# Fitting a nanobody to the helices and strand of RelE

How can one binder satisfy greasy side chains, opposite charges and an exposed backbone within a single patch? That was the problem posed by the addiction module toxin RelE from the Parcubacteria group. Its helices placed L4, L7 and I23 near the charged K17 and E20, while an adjoining strand carried R65 between I64 and I66.

Target sequence: MPTLEKLLFKFNKEDRKILEYLISRIASPNWQSLNIKKLKGYQDIFRLRKGKIRIIFIKIGKNIRIINIERRKENTYNL

Starting nanobody: QVQLQESGGGLVQAGGSLRLSCAASGRTQDISIMGWFRKAPGKEREFVAAISLSGGNVYYADSVKGRFAFSRDNAKNTVYLQMNSLKPEDTAVYYCVALEITLHGKSIWINAQYWGQGTQVTVSS

A model of the two together, with the target as the first chain:
């Protein structure tokens, strides 16, 4: 059984810390102060944004499936 | 099949300290994150702190940062919340939570959330 740290292995150490925090917050009943948006055209699919990190997840009741974790590059508007 | 037992709540004067404990039992092998939330009357449950059980990193809500310290006894599946410099605003029922996180295919699932029954913390002015 891989640890959460192993599941996030492709992210650097700093981003893994941020992701662990965000995962703990997505699971909570209160998303206050989180930038979460329901994706239009889909039932129960959400996007969370925090800085450069984006998490796409499905939430049905208490069940949460993280579909995608992205890190935006700072290439265009960033440079 | 995880059970959480909180303890350590009580009545304390403002400026005082309390130490909360949460013991996890049962099938704990897939528990990756443990945390504390609190519920004050008329409010939804508020995030307080979380700890990664594999990496040991700790995360705090801004309202408690610098006053609360979250730690873990790895050998006993027990986590602790040391609460210092308590304020009347910290009055709440404090709940321990454990997140069961698994990998199914390439997807990360928060498969289950286990909650304790809560312990009352009351801070008098």
């Amino acid at each position: 059984m891989p640890t959460l740290e192993k599941l996030l292995f492709k992210f650097n150490k700093e981003d893994r810390k941020i992701l662990e925090y965000l995962i703990s917050r997505i699971a909570s009943p209160n998303w206050q102060s989180l930038n979460i948006k329901k994706l239009k055209g889909y039932q129960d699919i959400f996007r969370l944004r925090k800085g450069k990190i984006r998490i796409i997840f499905i939430k049905i009741g208490k069940n949460i499936r993280i579909i995608n974790i992205e890190r935006r590059k700072e290439n265009t508007y960033n440079l | 099949q995880v059970q959480l037992q909180e303890s350590g709540g009580g009545l304390v004067q403002a400026g005082g300290s309390l130490r909360l404990s949460c013991a996890a039992s049962g099938r704990t092998q897939d528990i990756s994150i443990m945390g504390w939330f609190r519920k004050a009357p008329g409010k939804e449950r508020e995030f307080v702190a979380a700890i990664s059980l594999s990496g040991g990193n700790v995360y705090y809500a801004d309202s408690v940062k610098g006053r609360f310290a979250f730690s873990r006894d790895n050998a006993k599946n027990t986590v602790y919340l040391q609460m210092n410099s308590l304020k009347p605003e910290d009055t709440a029922v404090y709940y321990c939570v454990a997140l069961e996180i698994t990998l199914h295919g390439k997807s990360i699932w928060i498969n289950a959330q286990y909650w304790g029954q809560g312990t009352q913390v009351t801070v008098s002015s």

All structures and binding outcomes here came from computation, and none was measured. Numbering runs sequentially along each chain, without an antibody scheme. Each step edited the nanobody that was best so far, the incumbent, and was compared with it.

## The CDR2 and CDR3 loops

Step 1 combined G55N and I110V. G55 in CDR2 grazed target E5, while I110 in CDR3 lay against target I23, A27 and I64 and formed a backbone hydrogen bond with I64. The pair was predicted to weaken binding. No reliable pose emerged, so lost hydrophobic contact from the shorter valine was only a possible cause.

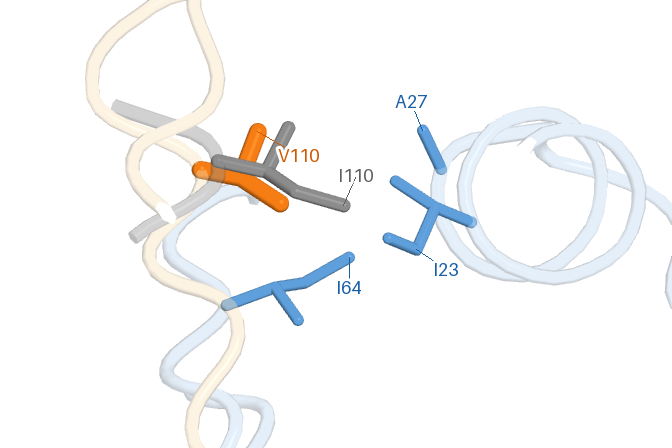
I110V is overlaid on the earlier pose beside target I23, A27 and I64, with the old side chain gray, the new one orange and the target blue. Each close-up shows one of several predicted models, with close polar atoms joined by dashes; the description keeps to bonds found in a majority of the models.

Step 2 made S52L and Y59H in CDR2. Both original residues hydrogen-bonded to target E20, and Y59 also bonded to the target's K17 backbone and rested on K17, E20 and Y21. These edits were predicted to destabilize the complex. The variant could not be placed with confidence, but removing two hydroxyl partners of a carboxylate was plausibly costly.

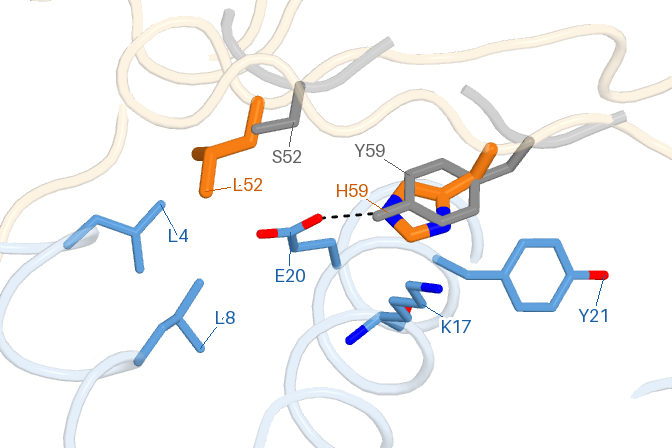
S52L and Y59H are shown with target L4, L8, K17, E20 and Y21.

Step 3 brought L99K and W109F to CDR3, where L99 touched target S24 and A27 and W109 leaned on target R65. Predicted binding weakened, again without a trustworthy pose. Lysine may have been hard to bury against uncharged residues, although neither edit was tested alone.

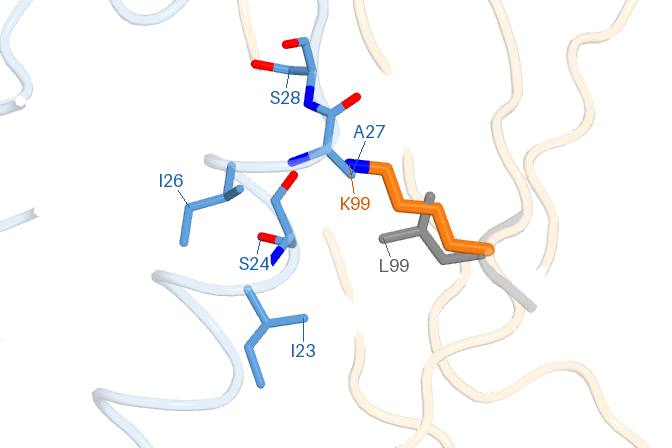
L99K is overlaid on the earlier pose near target I23, S24, A27 and S28.

Step 4 returned to the glycine near target E5 and the tryptophan on target R65, with G55S and W109V. The combination was predicted to stabilize the complex and became the incumbent. S55 hydrogen-bonded to target E20, and V109 still touched R65. The added hydroxyl probably suited the carboxylate, though the credit belonged to the pair.

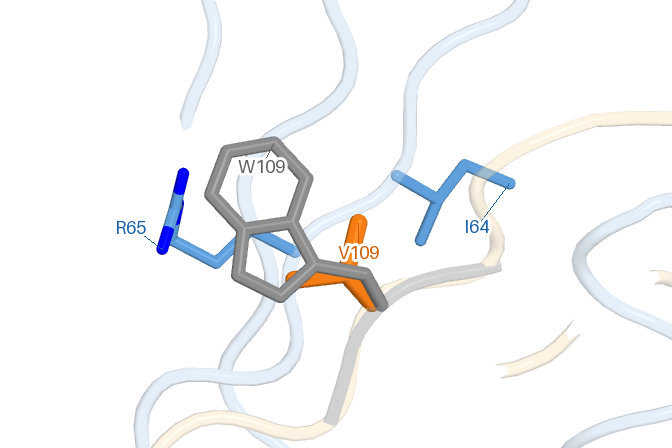
W109V is shown beside target I64 and R65.

## Around target Y21 and L7

Step 5 paired Y59V with L103A. Y59 spanned target K17, E20 and Y21, and L103 in CDR3 met target L7. A large weakening of binding was predicted. A103 reached target P2 and L7, while V59 retained K17 and Y21 but lost all contact with E20 and both hydrogen bonds. That loss seemed the likelier cause.

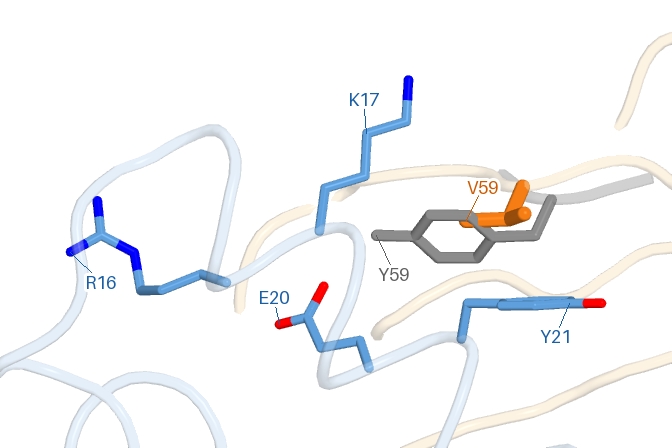
Y59V is shown with target R16, K17, E20 and Y21.

Step 6 tried L103Q, at the contact with target L7, and N111Y, where the asparagine only brushed target N63. Predicted binding was essentially unchanged, so the incumbent stayed. Q103 still lay against L7, and Y111 found no lasting partner. Neither position appeared very demanding.

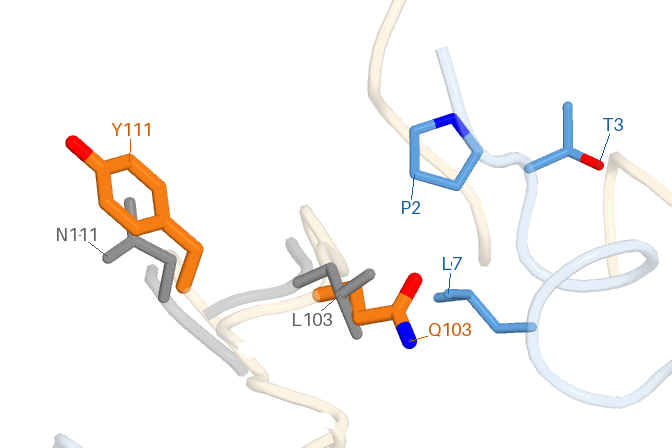
L103Q and N111Y are shown with target P2, T3 and L7.

Step 7 changed only the tyrosine bridging target K17, E20 and Y21, through Y59K. This was predicted to destabilize the complex severely, and no dependable pose remained. Lysine could in principle pair with E20, but it lacked a ring and brought positive charge near K17. Together with the histidine and valine variants, it suggested that the site favored tyrosine's combination of reach, flat surface and hydroxyl.

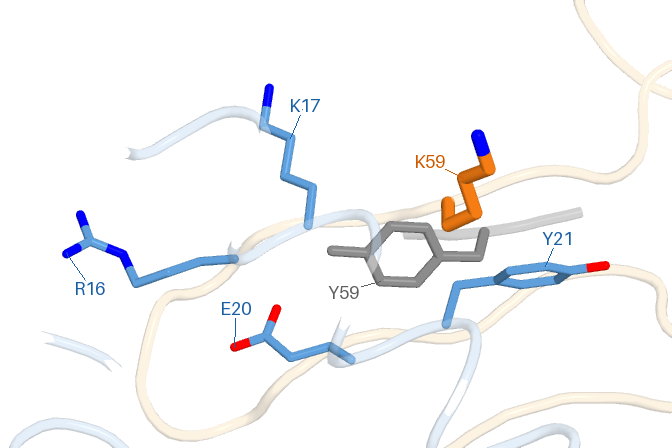
Y59K is shown with target R16, K17, E20 and Y21.

## The strand at R65 and the nearby helices

Step 8 introduced S107D alone, at a CDR3 serine resting on target R65. The edit was predicted to strengthen binding and was carried forward. D107 formed a salt bridge with R65 and extended its contacts to target I66 and I67. A short acid apparently complemented the arginine while sitting close to the strand.

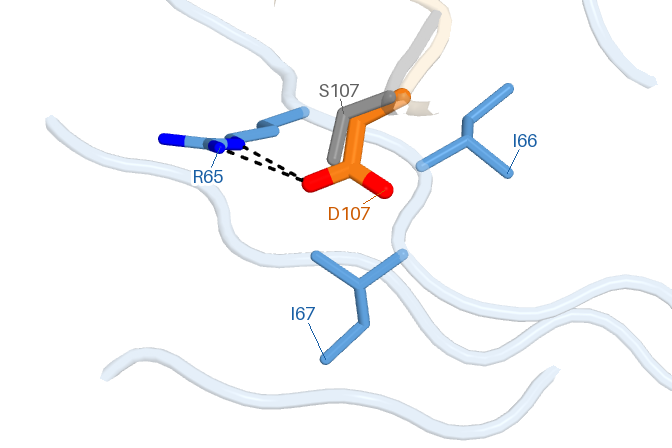
S107D is shown against target R65, I66 and I67.

Step 9 joined S54G with H104D. S54 in CDR2 skimmed target L4, E5 and E20, and H104 in CDR3 touched target R65. Together they were predicted to stabilize the complex, giving a new incumbent. D104 added a second salt bridge to R65, and G54 only grazed E5. A better partner for the arginine, more freedom in CDR2, or both could have contributed.

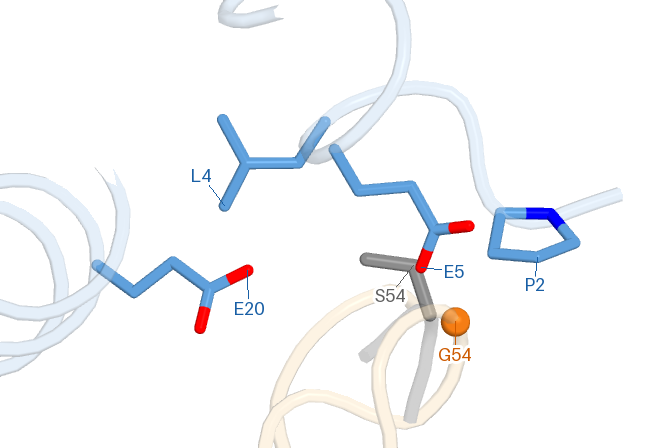
S54G is shown near target P2, L4, E5 and E20.

Step 10 made D104E and Q113A. D104 paired with target R65, while Q113 in CDR3 touched target A27 and hydrogen-bonded to the target backbone at A27 and K62. The predicted strength of binding hardly moved, and neither edit was kept. E104 preserved the salt bridge, but A113 had no consistent contact. The glutamine's bonds may have been worth little, or their loss was offset.

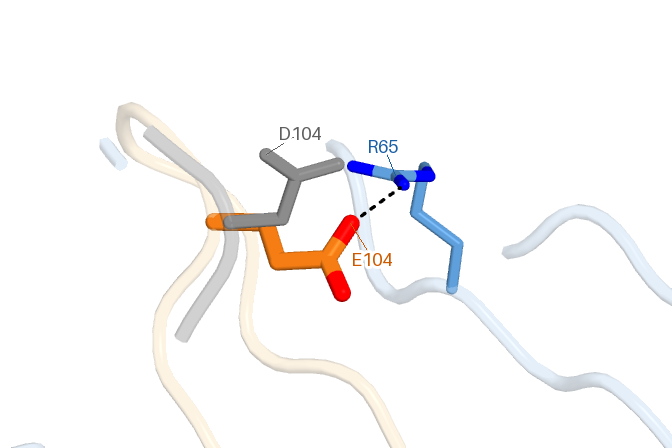
D104E is shown beside target R65.

Step 11 combined G54Y, at the glycine near target E5, with I110V, at the isoleucine contacting target I23, A27 and I64. The variant was predicted to bind more weakly. Y54 gained packing and a hydrogen bond with E5. V110 held on to I64, backbone bond included, but lost I23 and A27. Both variants containing I110V had fared worse, suggesting that isoleucine's extra carbon mattered, though tyrosine might also have strained CDR2.

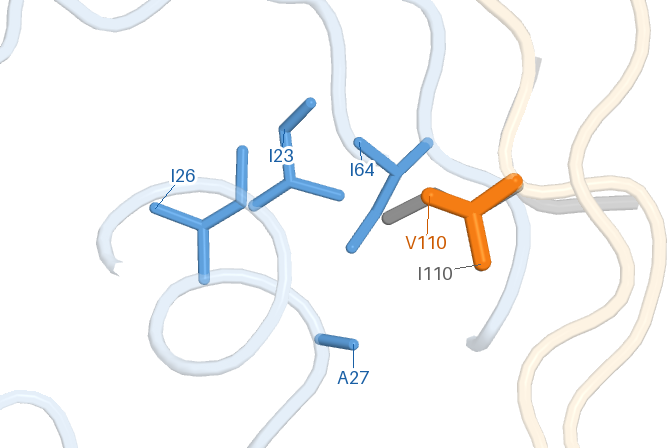
I110V is shown with target I23, I26, A27 and I64.

Step 12 applied L103A and D104Q to the neighbors that touched target L7 and salt-bridged target R65, respectively. The pair was predicted to strengthen binding and replaced the incumbent. A103 still met L7, and Q104 hydrogen-bonded to R65. Elsewhere, binder I33 and I108 gained contact with target I23, and binder S32 bonded to the target's L4 backbone. The loops may have settled more snugly, with D107 supplying enough charge. Alanine's presence here also pointed to Y59V as the liability in step 5.

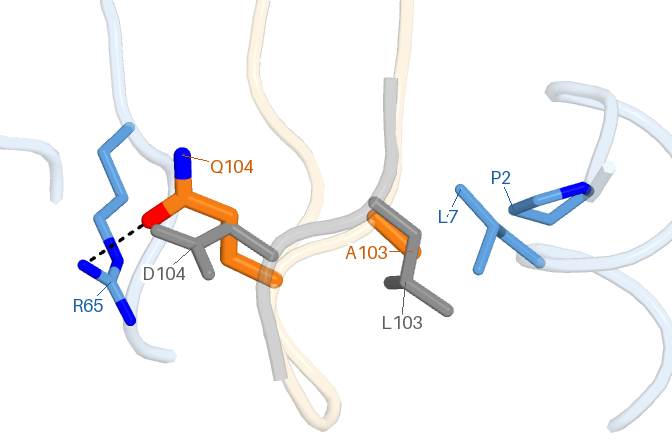
L103A and D104Q are shown with target P2, L7 and R65.

## Target E20 and the hydrophobic patch

Step 13 made G54N and N57Y in CDR2. G54 lay at the fringe of target E5, while N57 touched target K17 and by now hydrogen-bonded to target E20. The edits were predicted to destabilize the complex markedly. N54 made only glancing contacts, and Y57 kept K17 but lost the E20 bond. Disrupting the donors around E20 was a likely cost, as perhaps was giving up glycine's flexibility.

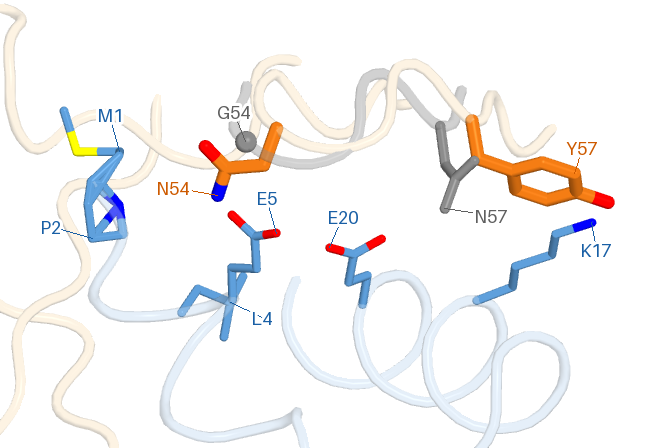
G54N and N57Y are shown with target P2, L4, E5, K17 and E20.

Step 14 shortened two CDR3 residues through I101V and I108V. I101 touched target L4, and I108 reached target L4, L7, I23 and I66, pairing its backbone with I66. Weaker binding was predicted. V101 kept its contact, whereas V108 retained L7 and I66 but lost L4 and I23. Valine seemed too short to fill the space between strand and helices.

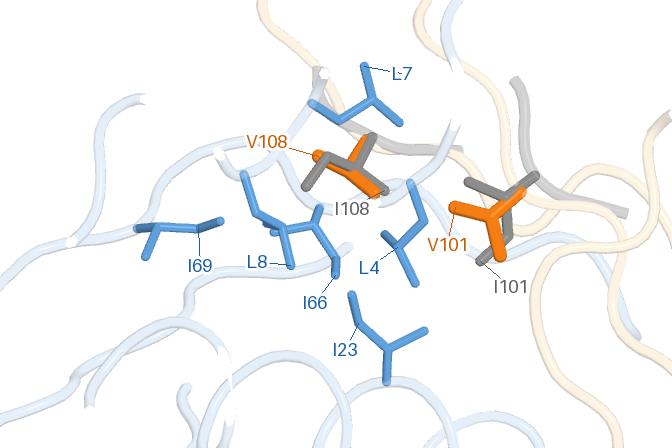
I101V and I108V are shown with target L4, L7, L8, I23, I66 and I69.

Step 15 paired T102D with D107E in CDR3. T102 was in marginal contact with target L7, and D107 lay along target R65, I66 and I67, bridging to the arginine. The prediction was a sharp destabilization of the complex. E107 kept those contacts and D102 remained peripheral, although binder Q104 lost its hydrogen bond to R65 and binder Q113 its bond to target A27. These changes did not clearly explain so large an effect.

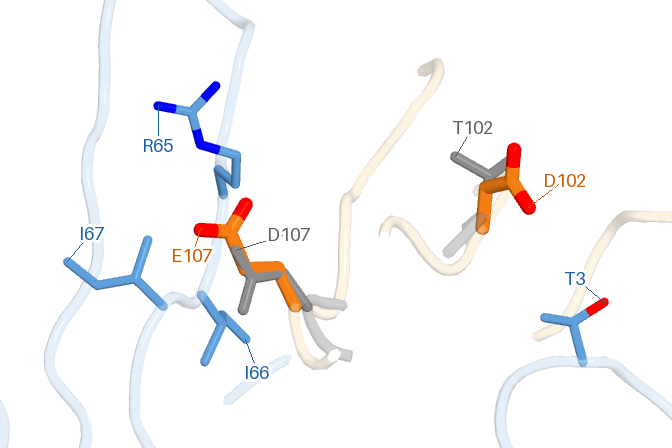
T102D and D107E are shown with target T3, R65, I66 and I67.

Step 16 tested I33F alone in CDR1, where the isoleucine nestled against target L4, I23 and S24. It was predicted to weaken binding and was not kept. F33 touched L4, E20 and S24 but lost I23, as did binder I108, and binder S32 lost its bond to L4. The ring was probably too bulky for this pocket.

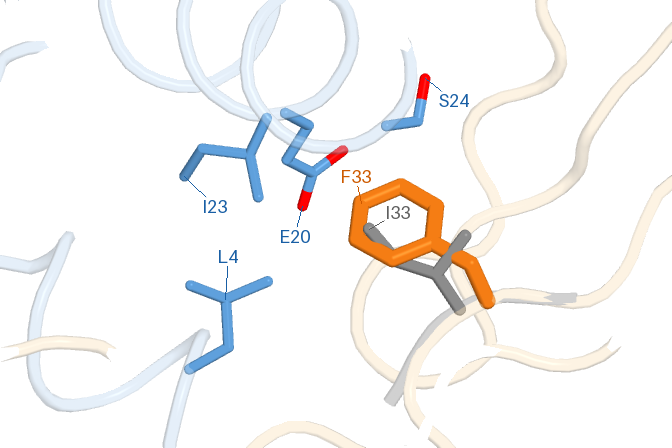
I33F is shown with target L4, E20, I23 and S24.

## What the RelE surface asks of a binder

The best design came from step 12 and carried S54G, G55S, L103A, H104Q, S107D and W109V. Its modelled interface was confident, and it was predicted to bind far more strongly than the starting nanobody.

Final nanobody: QVQLQESGGGLVQAGGSLRLSCAASGRTQDISIMGWFRKAPGKEREFVAAISLGSGNVYYADSVKGRFAFSRDNAKNTVYLQMNSLKPEDTAVYYCVALEITAQGKDIVINAQYWGQGTQVTVSS

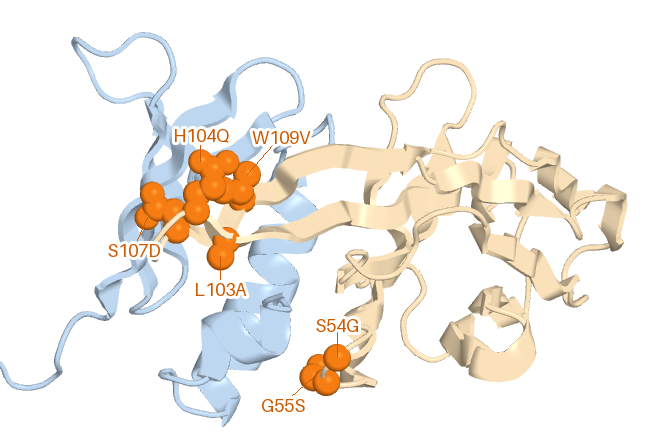
The final complex is shown with the target pale blue, the binder pale orange and side chains that differ from the start as orange spheres.

The predictions favored small hydrogen-bond donors around target E20, supplied by binder S52, S55 and N57, along with Y59 lying across target K17 and Y21. Against the hydrophobic patch of target L4, L7 and I23, they favored isoleucines at binder 33, 108 and 110, the latter two also pairing their backbones with target I66 and I64. Target R65 was best served by aspartate at binder 107 and a polar partner at 104 that did not need a charge. Small residues sufficed at binder 54, 103 and 109.

The predictions argued most directly against lysine at binder 59 and phenylalanine at 33. Paired edits also cautioned against other replacements of Y59, shortening I108 or I110, enlarging G54 or N57, placing lysine at 99, and combining aspartate at 102 with glutamate at 107.